A serine at the start of a short helix is the landmark of this site, the residue that bears the phosphopantetheine arm in carrier domains of this family. The target was the carrier domain of the L-2-aminoadipate reductase large subunit from Candida glabrata, and the binder was an antibody Fv.

Target sequence: SEFNQQEREIRDLWLECLPTKPTSISPEDSFFDLGGHSILATKMIFTVKKQLNVELPLGTIFKYPTIKAFAAEVSRLK

Starting design: VH: QVQLQQSGPDVVRPGVSVKISCKGSGYIINKNFIHWVKQSHAKSLEWIGVISPELGFIKYNQKFKGKAAITVDKSSSTAYLELARLTSEDSAIYYCASDSDEPYIAYWGQGTSVTVSS VL: DIVLTQSPATLSVTPGDSVSLSCRASQTVYNFLHWYQQKSHESPRLLIKYASTLESGIPSRFSGSGSGTDFTLSINSVETEDFGMYFCQQGLQLPYTFGAGTKLELK

Structure prediction before any mutation:
């Protein structure tokens, strides 16, 4: 899979939070299909704020559930 | 061994406030997500909200905004639920509960009965 | 909010019967559906997590199945200590929501 820079940053943050490391991951993979849920989403959003200095509503991951969509929203708010 | 010890039952008049305590280990209170759940006389369970002292995060069920206030005193390892402007609709059993980064609740306090009577 | 609809409301059985309790979600909750037992005058007790994983210490006569929107809790050969209320809970989104419960009672 081809990741742009923002997508690679989001991928790495998600892999840090997810309970199982998938054997492969693409920009189109959904946080929830990868094992994410409410509590992990909360931790992920706070990690994005802390590491990327982008404040996101906690519901963002439900509106933009893939790495690609989520990363695009993070880029839009920079 | 996770144990959450709640304050005893309250019988109160309408219009006043009550504050329920939930004491646990320092690790549990400071590191975990601490939830509050209401169980009315109809046995239905309603999630009130959650606090994570580690993350500085609080989220309320919209139904309980303006009614419930959730706080934590880290030094005493105690979480609190304050209920304001009580009415008979607030009569229920209130549970504190804890998770360890899981989307379910494995650890429940014993419950605190609140009875609002005139 | 995600609505969980449990059925039946009451299930009257004789010990030794096998039963199934239903929980339906108003939208997919993937496998983030959990089951609790509550006996009279007690706090809820976690039985099944992630739709089908038995919590430690829970008897093997309990099992869970389903994903997405349709979930089932099964009890193989009900014992007298199993009577009480059973609730499902979704953990996909905050606020967490619970079903109204199924009462399992002796008949």
């Amino acid at each position: 899979s081809e990741f742009n820079q923002q997508e690679r940053e989001i991928r790495d943050l998600w892999l840090e939070c997810l309970p199982t490391k998938p054997t492969s991951i693409s920009p189109e993979d959904s946080f929830f299909d990868l094992g994410g849920h409410s509590i992990l989403a909360t931790k992920m959003i706070f990690t994005v704020k802390k590491q990327l200095n982008v404040e996101l509503p906690l519901g963002t991951i439900f509106k933009y559930p893939t790495i690609k969509a989520f990363a695009a929203e993070v880029s839009r708010l920079k | 061994q996770v144990q959450l010890q709640q304050s005893g039952p309250d019988v109160v008049r309408p219009g006043v406030s009550v504050k329920i305590s939930c004491k646990g280990s320092g690790y549990i209170i400071n590191k975990n997500f601490i939830h509050w759940v209401k169980q009315s006389h109809a046995k239905s369970l309603e999630w009130i909200g959650v606090i994570s002292p580690e993350l500085g995060f609080i989220k309320y069920n919209q139904k309980f905004k303006g009614k419930a206030a959730i706080t934590v005193d880290k030094s005493s390892s105690t979480a609190y639920l304050e209920l304001a402007r009580l009415t008979s609709e607030d009569s229920a059993i209130y549970y504190c509960a804890s998770d360890s980064d899981e989307p379910y609740i494995a650890y429940w306090g014993q419950g605190t009965s609140v009875t609002v009577s005139s | 909010d995600i609505v969980l609809t449990q059925s039946p409301a009451t299930l009257s059985v004789t010990p030794g019967d096998s039963v199934s309790l239903s929980c339906r979600a108003s939208q997919t909750v993937y496998n983030f559906l959990h089951w609790y037992q509550q006996k009279s005058h007690e706090s809820p007790r976690l039985l099944i997590k992630y739709a089908s994983t038995l919590e430690s210490g829970i008897p093997s006569r309990f099992s869970g199945s389903g994903s997405g929107t349709d979930f089932t809790l099964s009890i193989n050969s009900v014992e007298t200590e199993d009577f009480g209320m059973y609730f499902c809970q979704q953990g996909l989104q905050l606020p967490y929501t619970f079903g109204a419960g199924t009462k399992l009672e002796l008949k």

All structures and binding effects came from computer modelling, and none was measured. Binder residues are marked HC (heavy chain) or LC (light chain) and numbered sequentially along each chain, while unmarked residues belong to the target. Each variant was compared with its parent, the best design up to that point.

At the start, LC CDR3 lay against the landmark Ser38 and hydrogen-bonded to it through its backbone. LC CDR1 covered Phe32, Gly36 and His37, HC CDR3 reached His37 and Lys43, and HC CDR1 and CDR2 met Ile39, Thr42, Phe46 and Leu58.

Against the starting design, isoleucine in place of LC Leu94 likely lost heavily on binding. The leucine, in CDR3, had rested on Ser38, and the variant could not be placed reliably on the target. Since the two side chains are isomers, shape was the probable cause: isoleucine branches right beside the backbone.

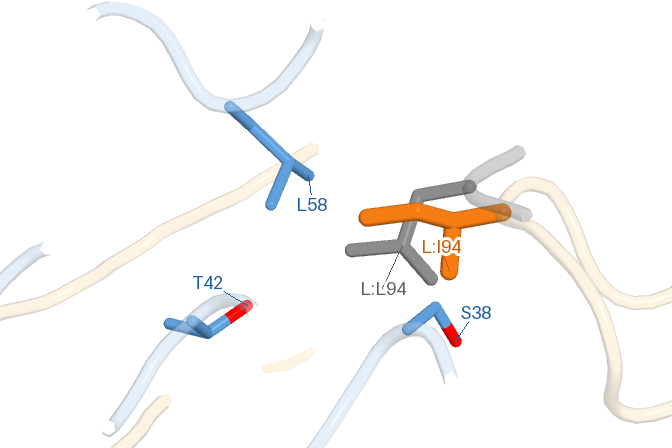
Isoleucine in place of LC Leu94 near Ser38, Thr42 and Leu58, with the old side chain gray, the new one orange and target residues blue. Only one of the repeated predictions is pictured each time, with dashes for its possible hydrogen bonds; the text counts only contacts that most of the models share.

Tryptophan in place of HC Asp101, with asparagine in place of HC Glu102, was predicted to enhance affinity greatly. In CDR3, the aspartate's salt bridge to Lys43 gave way to an indole ring spread across Ile39, Leu40 and Lys43. HC residue 102 only grazed His37 and Ile39 in either form, and HC Phe33 lost Thr42. Wider nonpolar burial may have helped, as may shedding two negative charges, but the swaps were not separated. This variant became the parent.

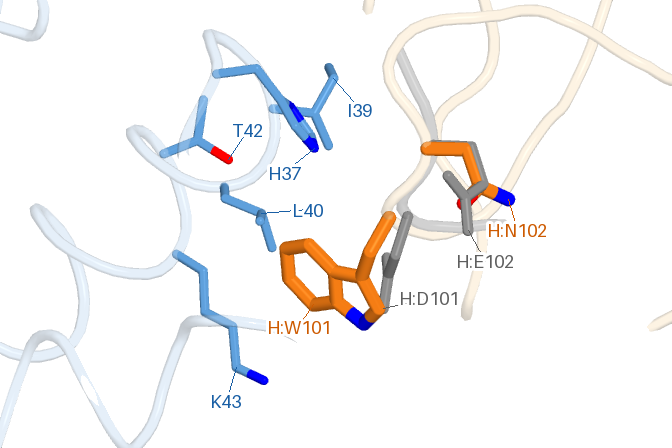
Tryptophan in place of HC Asp101 and asparagine in place of HC Glu102, with His37, Ile39, Leu40, Thr42 and Lys43.

The sequence containing tyrosine in place of HC Asn102 and arginine in place of LC Tyr96 bound far more loosely in the model. The asparagine had been at the fringe of His37 and Ile39, while the LC CDR3 tyrosine had leaned on Ile39. No dependable pose emerged, and either the added bulk or the new charge could have been responsible.

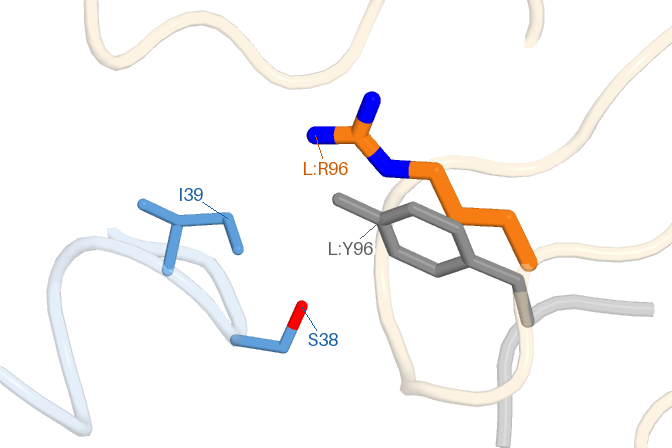
Arginine in place of LC Tyr96, near Ser38 and Ile39.

Asparagine in place of HC Pro103, paired with tryptophan in place of LC Tyr50, likely lost to the parent by a wide margin. The proline had sat against His37, which the LC CDR2 tyrosine only brushed. The variant's position on the target was uncertain. Removing proline may have loosened HC CDR3, or the larger ring may have crowded the histidine.

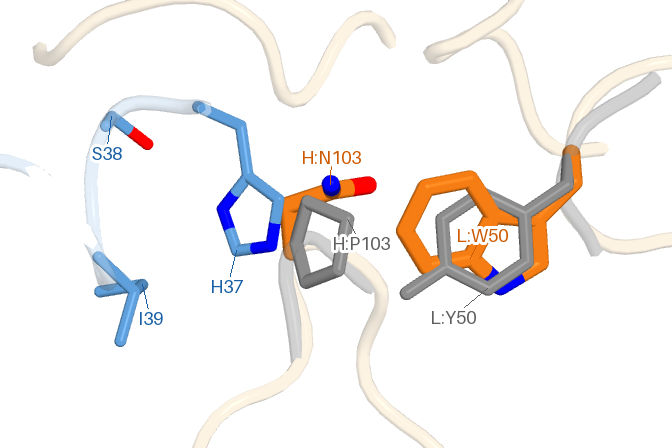
Asparagine in place of HC Pro103 and tryptophan in place of LC Tyr50, with His37, Ser38 and Ile39.

Arginine in place of LC Tyr96, this time alone, was predicted to reduce affinity sharply. Where the ring had pressed on Ile39, the arginine hardly reached it. A positive charge beside this nonpolar residue was probably costly, and it could by itself account for the earlier loss with this swap.

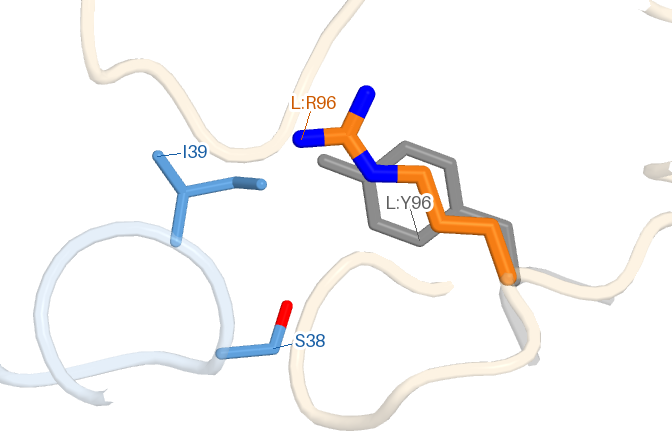
Arginine in place of LC Tyr96, beside Ser38 and Ile39.

With methionine in place of LC Leu92 and phenylalanine in place of LC Leu94, the Fv was modelled as binding more tightly. The methionine kept the Phe32 contact and the backbone hydrogen bond to Ser38, and also reached Phe62. The phenylalanine extended from Ser38 to Ile39 and Leu58, while HC Phe33 regained Thr42. Both new side chains appeared to cover more hydrophobic surface, and the pair was carried forward.

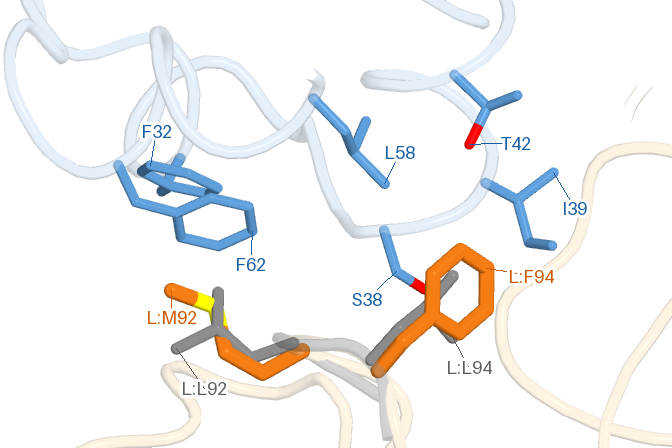
Methionine and phenylalanine in place of LC Leu92 and LC Leu94, respectively, with Phe32, Ser38, Ile39, Thr42, Leu58 and Phe62.

Against this new parent, methionine in place of HC Phe33 plus tyrosine in place of HC Pro103 likely lost badly on binding. The CDR1 phenylalanine had covered Ile39 and Thr42, and the proline His37. Two rigid contact residues went at once, and without a trustworthy pose their effects could not be told apart.

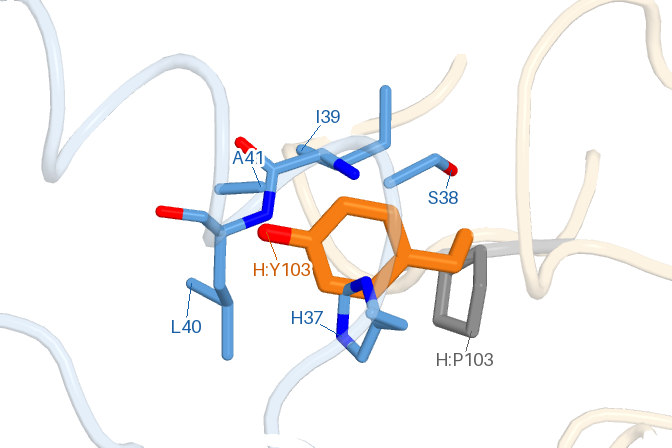
Tyrosine in place of HC Pro103, laid onto the parent's pose, near His37, Ser38, Ile39 and Leu40.

Methionine in place of HC Leu55, together with tryptophan in place of HC Phe57, was predicted to reduce affinity. In CDR2, the methionine held Phe46 and added Thr42. The tryptophan, however, touched only Thr42, where phenylalanine had also reached Phe46 and Leu58, and HC Phe33 slipped off Thr42. The bigger ring seemed a poorer fit, though it was not tested alone.

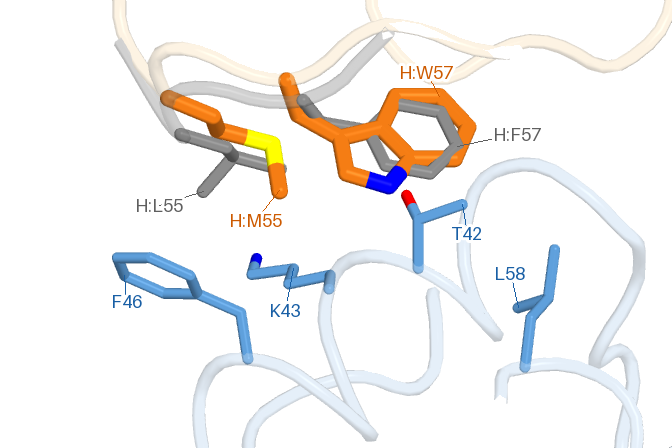
Methionine in place of HC Leu55 and tryptophan in place of HC Phe57, with Thr42, Lys43, Phe46 and Leu58.

The sequence with histidine in place of HC Leu55 and lysine in place of HC Gly56 bound much more loosely, as computed. Histidine still met Phe46, but lysine made no lasting contact where glycine had skimmed that ring. HC Phe33 lost Thr42 and HC Phe57 lost Leu58. Added polarity, or the loss of glycine's backbone freedom, may have unsettled the loop.

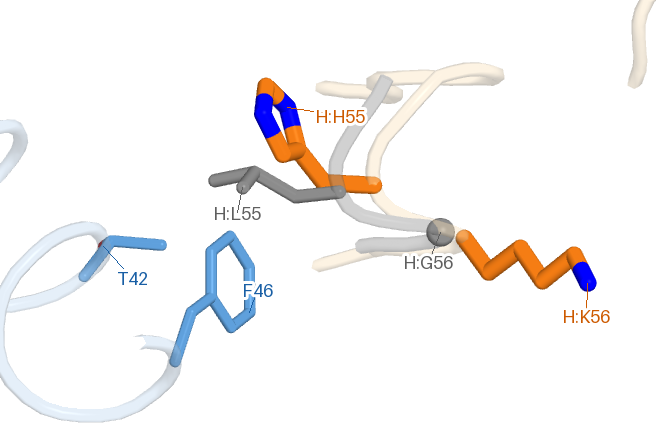
Histidine in place of HC Leu55 and lysine in place of HC Gly56, near Thr42 and Phe46.

Aspartate in place of HC Trp101, with isoleucine in place of LC Met92, likely tied on binding. The Lys43 salt bridge returned at the expense of the indole's packing, and isoleucine kept Phe32 and the Ser38 hydrogen bond but missed Phe62. HC Phe57 lost Leu58, while HC Phe33 gained Lys43 and LC Gly91 gained a backbone-to-backbone bond with Ser38. These gains may have offset the losses, so neither tryptophan nor methionine looked indispensable. The parent was retained.

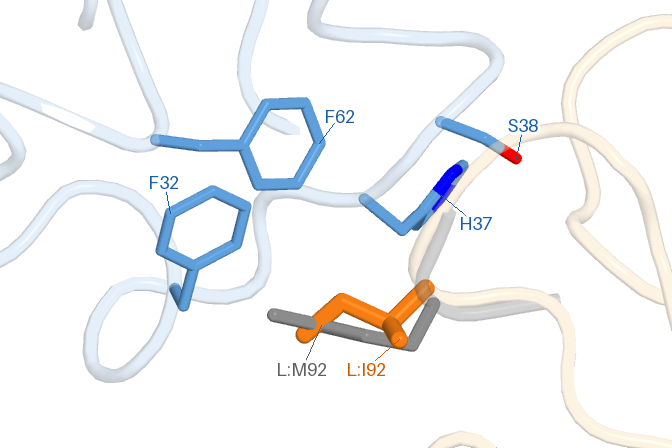
Isoleucine in place of LC Met92, with Phe32, His37, Ser38 and Phe62.

Isoleucine in place of LC Phe94 was predicted to cut affinity steeply. It touched only Ser38, giving up Ile39 and Leu58, while HC Phe33 lost Thr42 and HC Phe57 lost Leu58. This single swap suggested that the ring both filled space and steadied the neighbouring HC contacts.

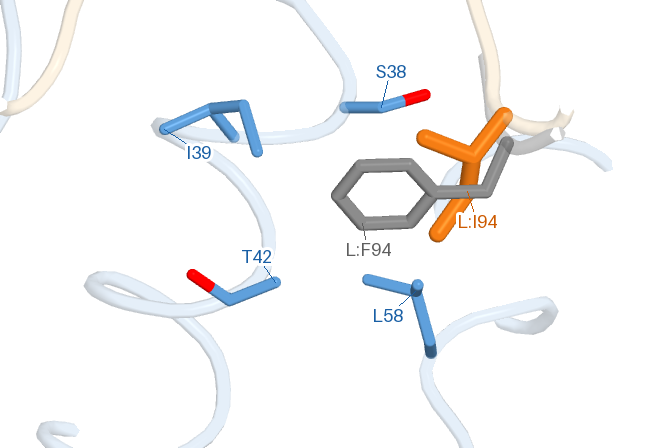
Isoleucine in place of LC Phe94, with Ser38, Ile39, Thr42 and Leu58.

The variant carrying methionine in place of HC Pro103 and phenylalanine in place of LC Tyr30 bound far more weakly in the model. The proline had contacted His37, and the CDR1 tyrosine Phe32 and Asp33. No convincing pose was found. Every replacement of the proline had now ended this way, hinting that it shaped the loop, but each had come with a second swap, here the loss of a hydroxyl.

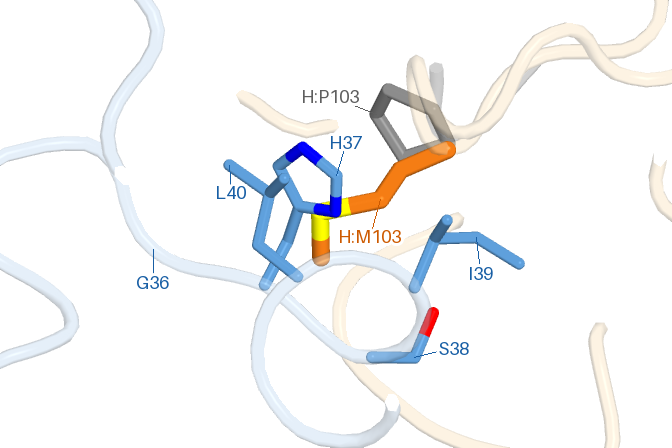
Methionine in place of HC Pro103, laid onto the parent's pose, near Gly36, His37, Ser38 and Ile39.

Isoleucine in place of LC Tyr96 likely drew level with the parent and was not adopted. In this parent the tyrosine only glanced off Ser38 and Ile39. Isoleucine made no persistent contact, though LC Gly91 gained a backbone-to-backbone bond with Ser38. The ring thus seemed dispensable here, which pointed to arginine's charge or length as the earlier problem.

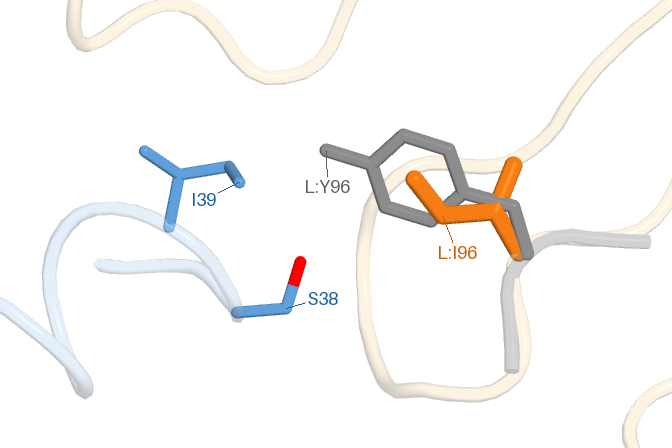
Isoleucine in place of LC Tyr96, near Ser38 and Ile39.

Tyrosine in place of HC Asn102, combined with leucine in place of LC Met92, was predicted to lower affinity greatly. Tyrosine stayed as marginal to His37 and Ile39 as asparagine had been. Leucine kept Phe32 and the Ser38 bond but fell short of Phe62. That contact had also vanished in a variant that tied, so suspicion fell on the bulky tyrosine, although the contacts did not explain so large a drop.

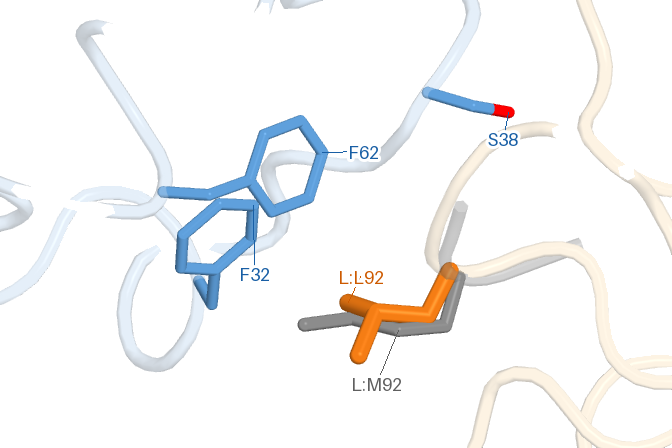
Leucine in place of LC Met92, with Phe32, Ser38 and Phe62.

The sequence containing glycine in place of LC Phe94 was computed to bind far more loosely. Only a faint touch on Ser38 remained, Ile39 and Leu58 were no longer reached, and HC Phe33 again lost Thr42. Removing the side chain presumably left a gap and a more flexible loop.

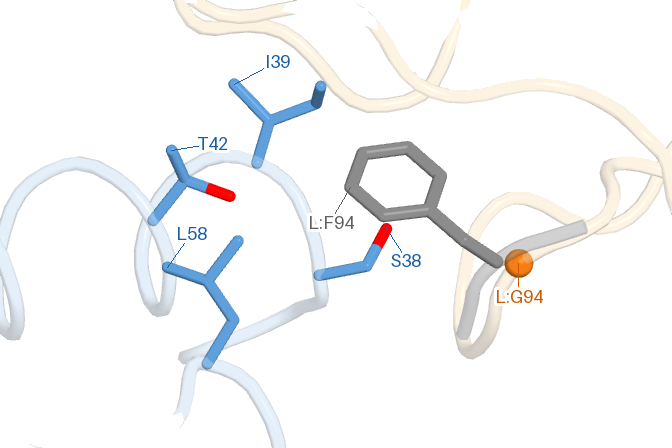
Glycine in place of LC Phe94, with Ser38, Ile39, Thr42 and Leu58.

Glutamine in place of LC Phe32, alongside threonine in place of LC Phe94, likely lost a great deal of binding. The former ring had lain over Gly35, Gly36 and His37, and the latter over Ser38, Ile39 and Leu58. The model settled on no reliable pose. Small and branched like isoleucine, the threonine could have explained this alone, leaving the glutamine's effect unknown.

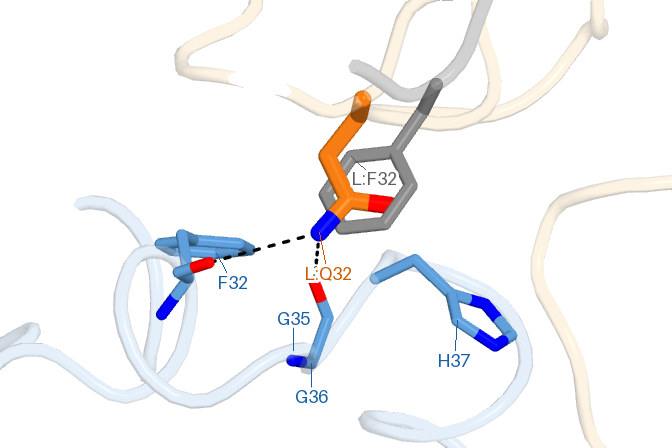
Glutamine in place of LC Phe32, near the target's Phe32, Gly35, Gly36 and His37.

Asparagine in place of LC Phe32 was predicted to enhance affinity. Close packing on Gly35, Gly36 and His37 shrank to light contact with the last two, so added contact did not explain the gain. A small polar side chain may simply have suited the exposed backbone of this glycine-rich loop better. This variant became the parent.

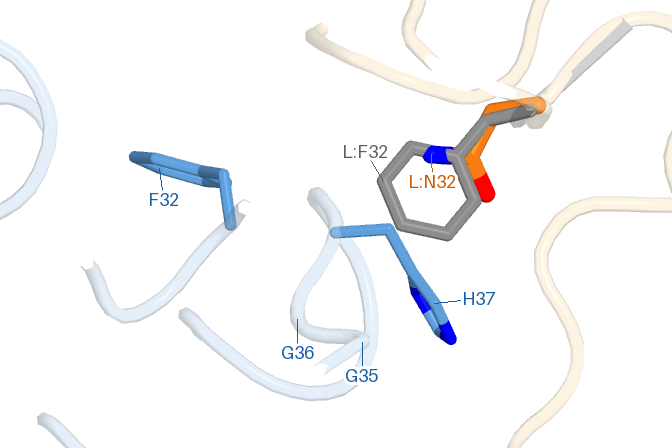
Asparagine in place of LC Phe32, near the target's Phe32, Gly35, Gly36 and His37.

With tyrosine in place of HC Leu55 and tryptophan in place of LC Tyr50, the Fv bound much more loosely in the model. The new tyrosine kept Phe46 and the tryptophan moved firmly onto His37, but LC Tyr96 lost the contact with Ile39 that it made in this parent. Larger rings at two edges of the site may have shifted the Fv, though neither was tested alone.

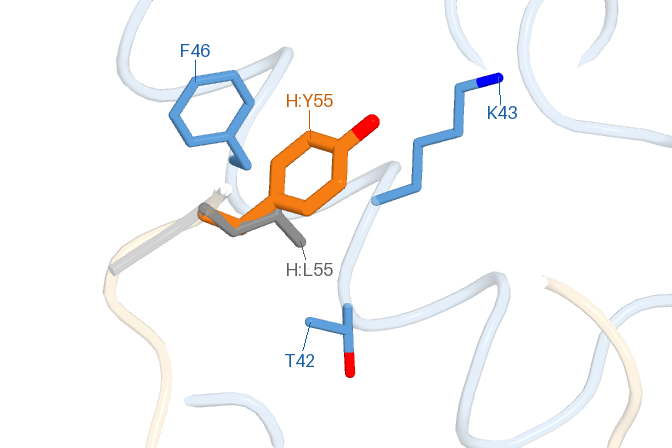
Tyrosine in place of HC Leu55, with Thr42, Lys43 and Phe46.

The best design overall carried HC Trp101, HC Asn102, LC Asn32, LC Met92 and LC Phe94. It was predicted to bind far better than the start, with a confidently modelled interface.

Final design: VH: QVQLQQSGPDVVRPGVSVKISCKGSGYIINKNFIHWVKQSHAKSLEWIGVISPELGFIKYNQKFKGKAAITVDKSSSTAYLELARLTSEDSAIYYCASDSWNPYIAYWGQGTSVTVSS VL: DIVLTQSPATLSVTPGDSVSLSCRASQTVYNNLHWYQQKSHESPRLLIKYASTLESGIPSRFSGSGSGTDFTLSINSVETEDFGMYFCQQGMQFPYTFGAGTKLELK

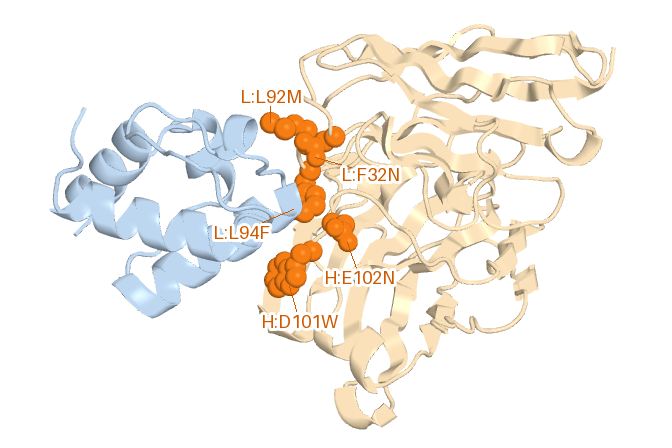
The final complex, with the target pale blue, the binder pale orange and the side chains that differ from the start as orange spheres.

For this target, the predictions favored backbone hydrogen bonds from LC Gly91 and LC residue 92 to Ser38, surrounded by nonpolar packing. The clearest preference was for phenylalanine at LC 94, spanning Ser38, Ile39 and Leu58. The best design also used methionine at LC 92 against Phe32, LC Gln93 against Phe62 and tryptophan at HC 101 across Ile39 and Lys43. Isoleucine at LC 92 with a salt-bridging aspartate at HC 101 did about as well. Small polar asparagine was favored at LC 32, facing the glycine loop, and accompanied the predicted gain at HC 102.

The models also favored keeping HC Phe33 on Ile39 and Thr42, HC Leu55 and HC Phe57 around Phe46, HC Pro103 on His37 and LC Tyr30 on Phe32 and Asp33, although these were only ever changed in pairs of swaps. They argued most directly against isoleucine or glycine at LC 94 and against arginine at LC 96, where uncharged tyrosine or isoleucine served. With less certainty, they disfavored lysine at HC 56 and larger rings at HC 55, HC 57, HC 102 and LC 50.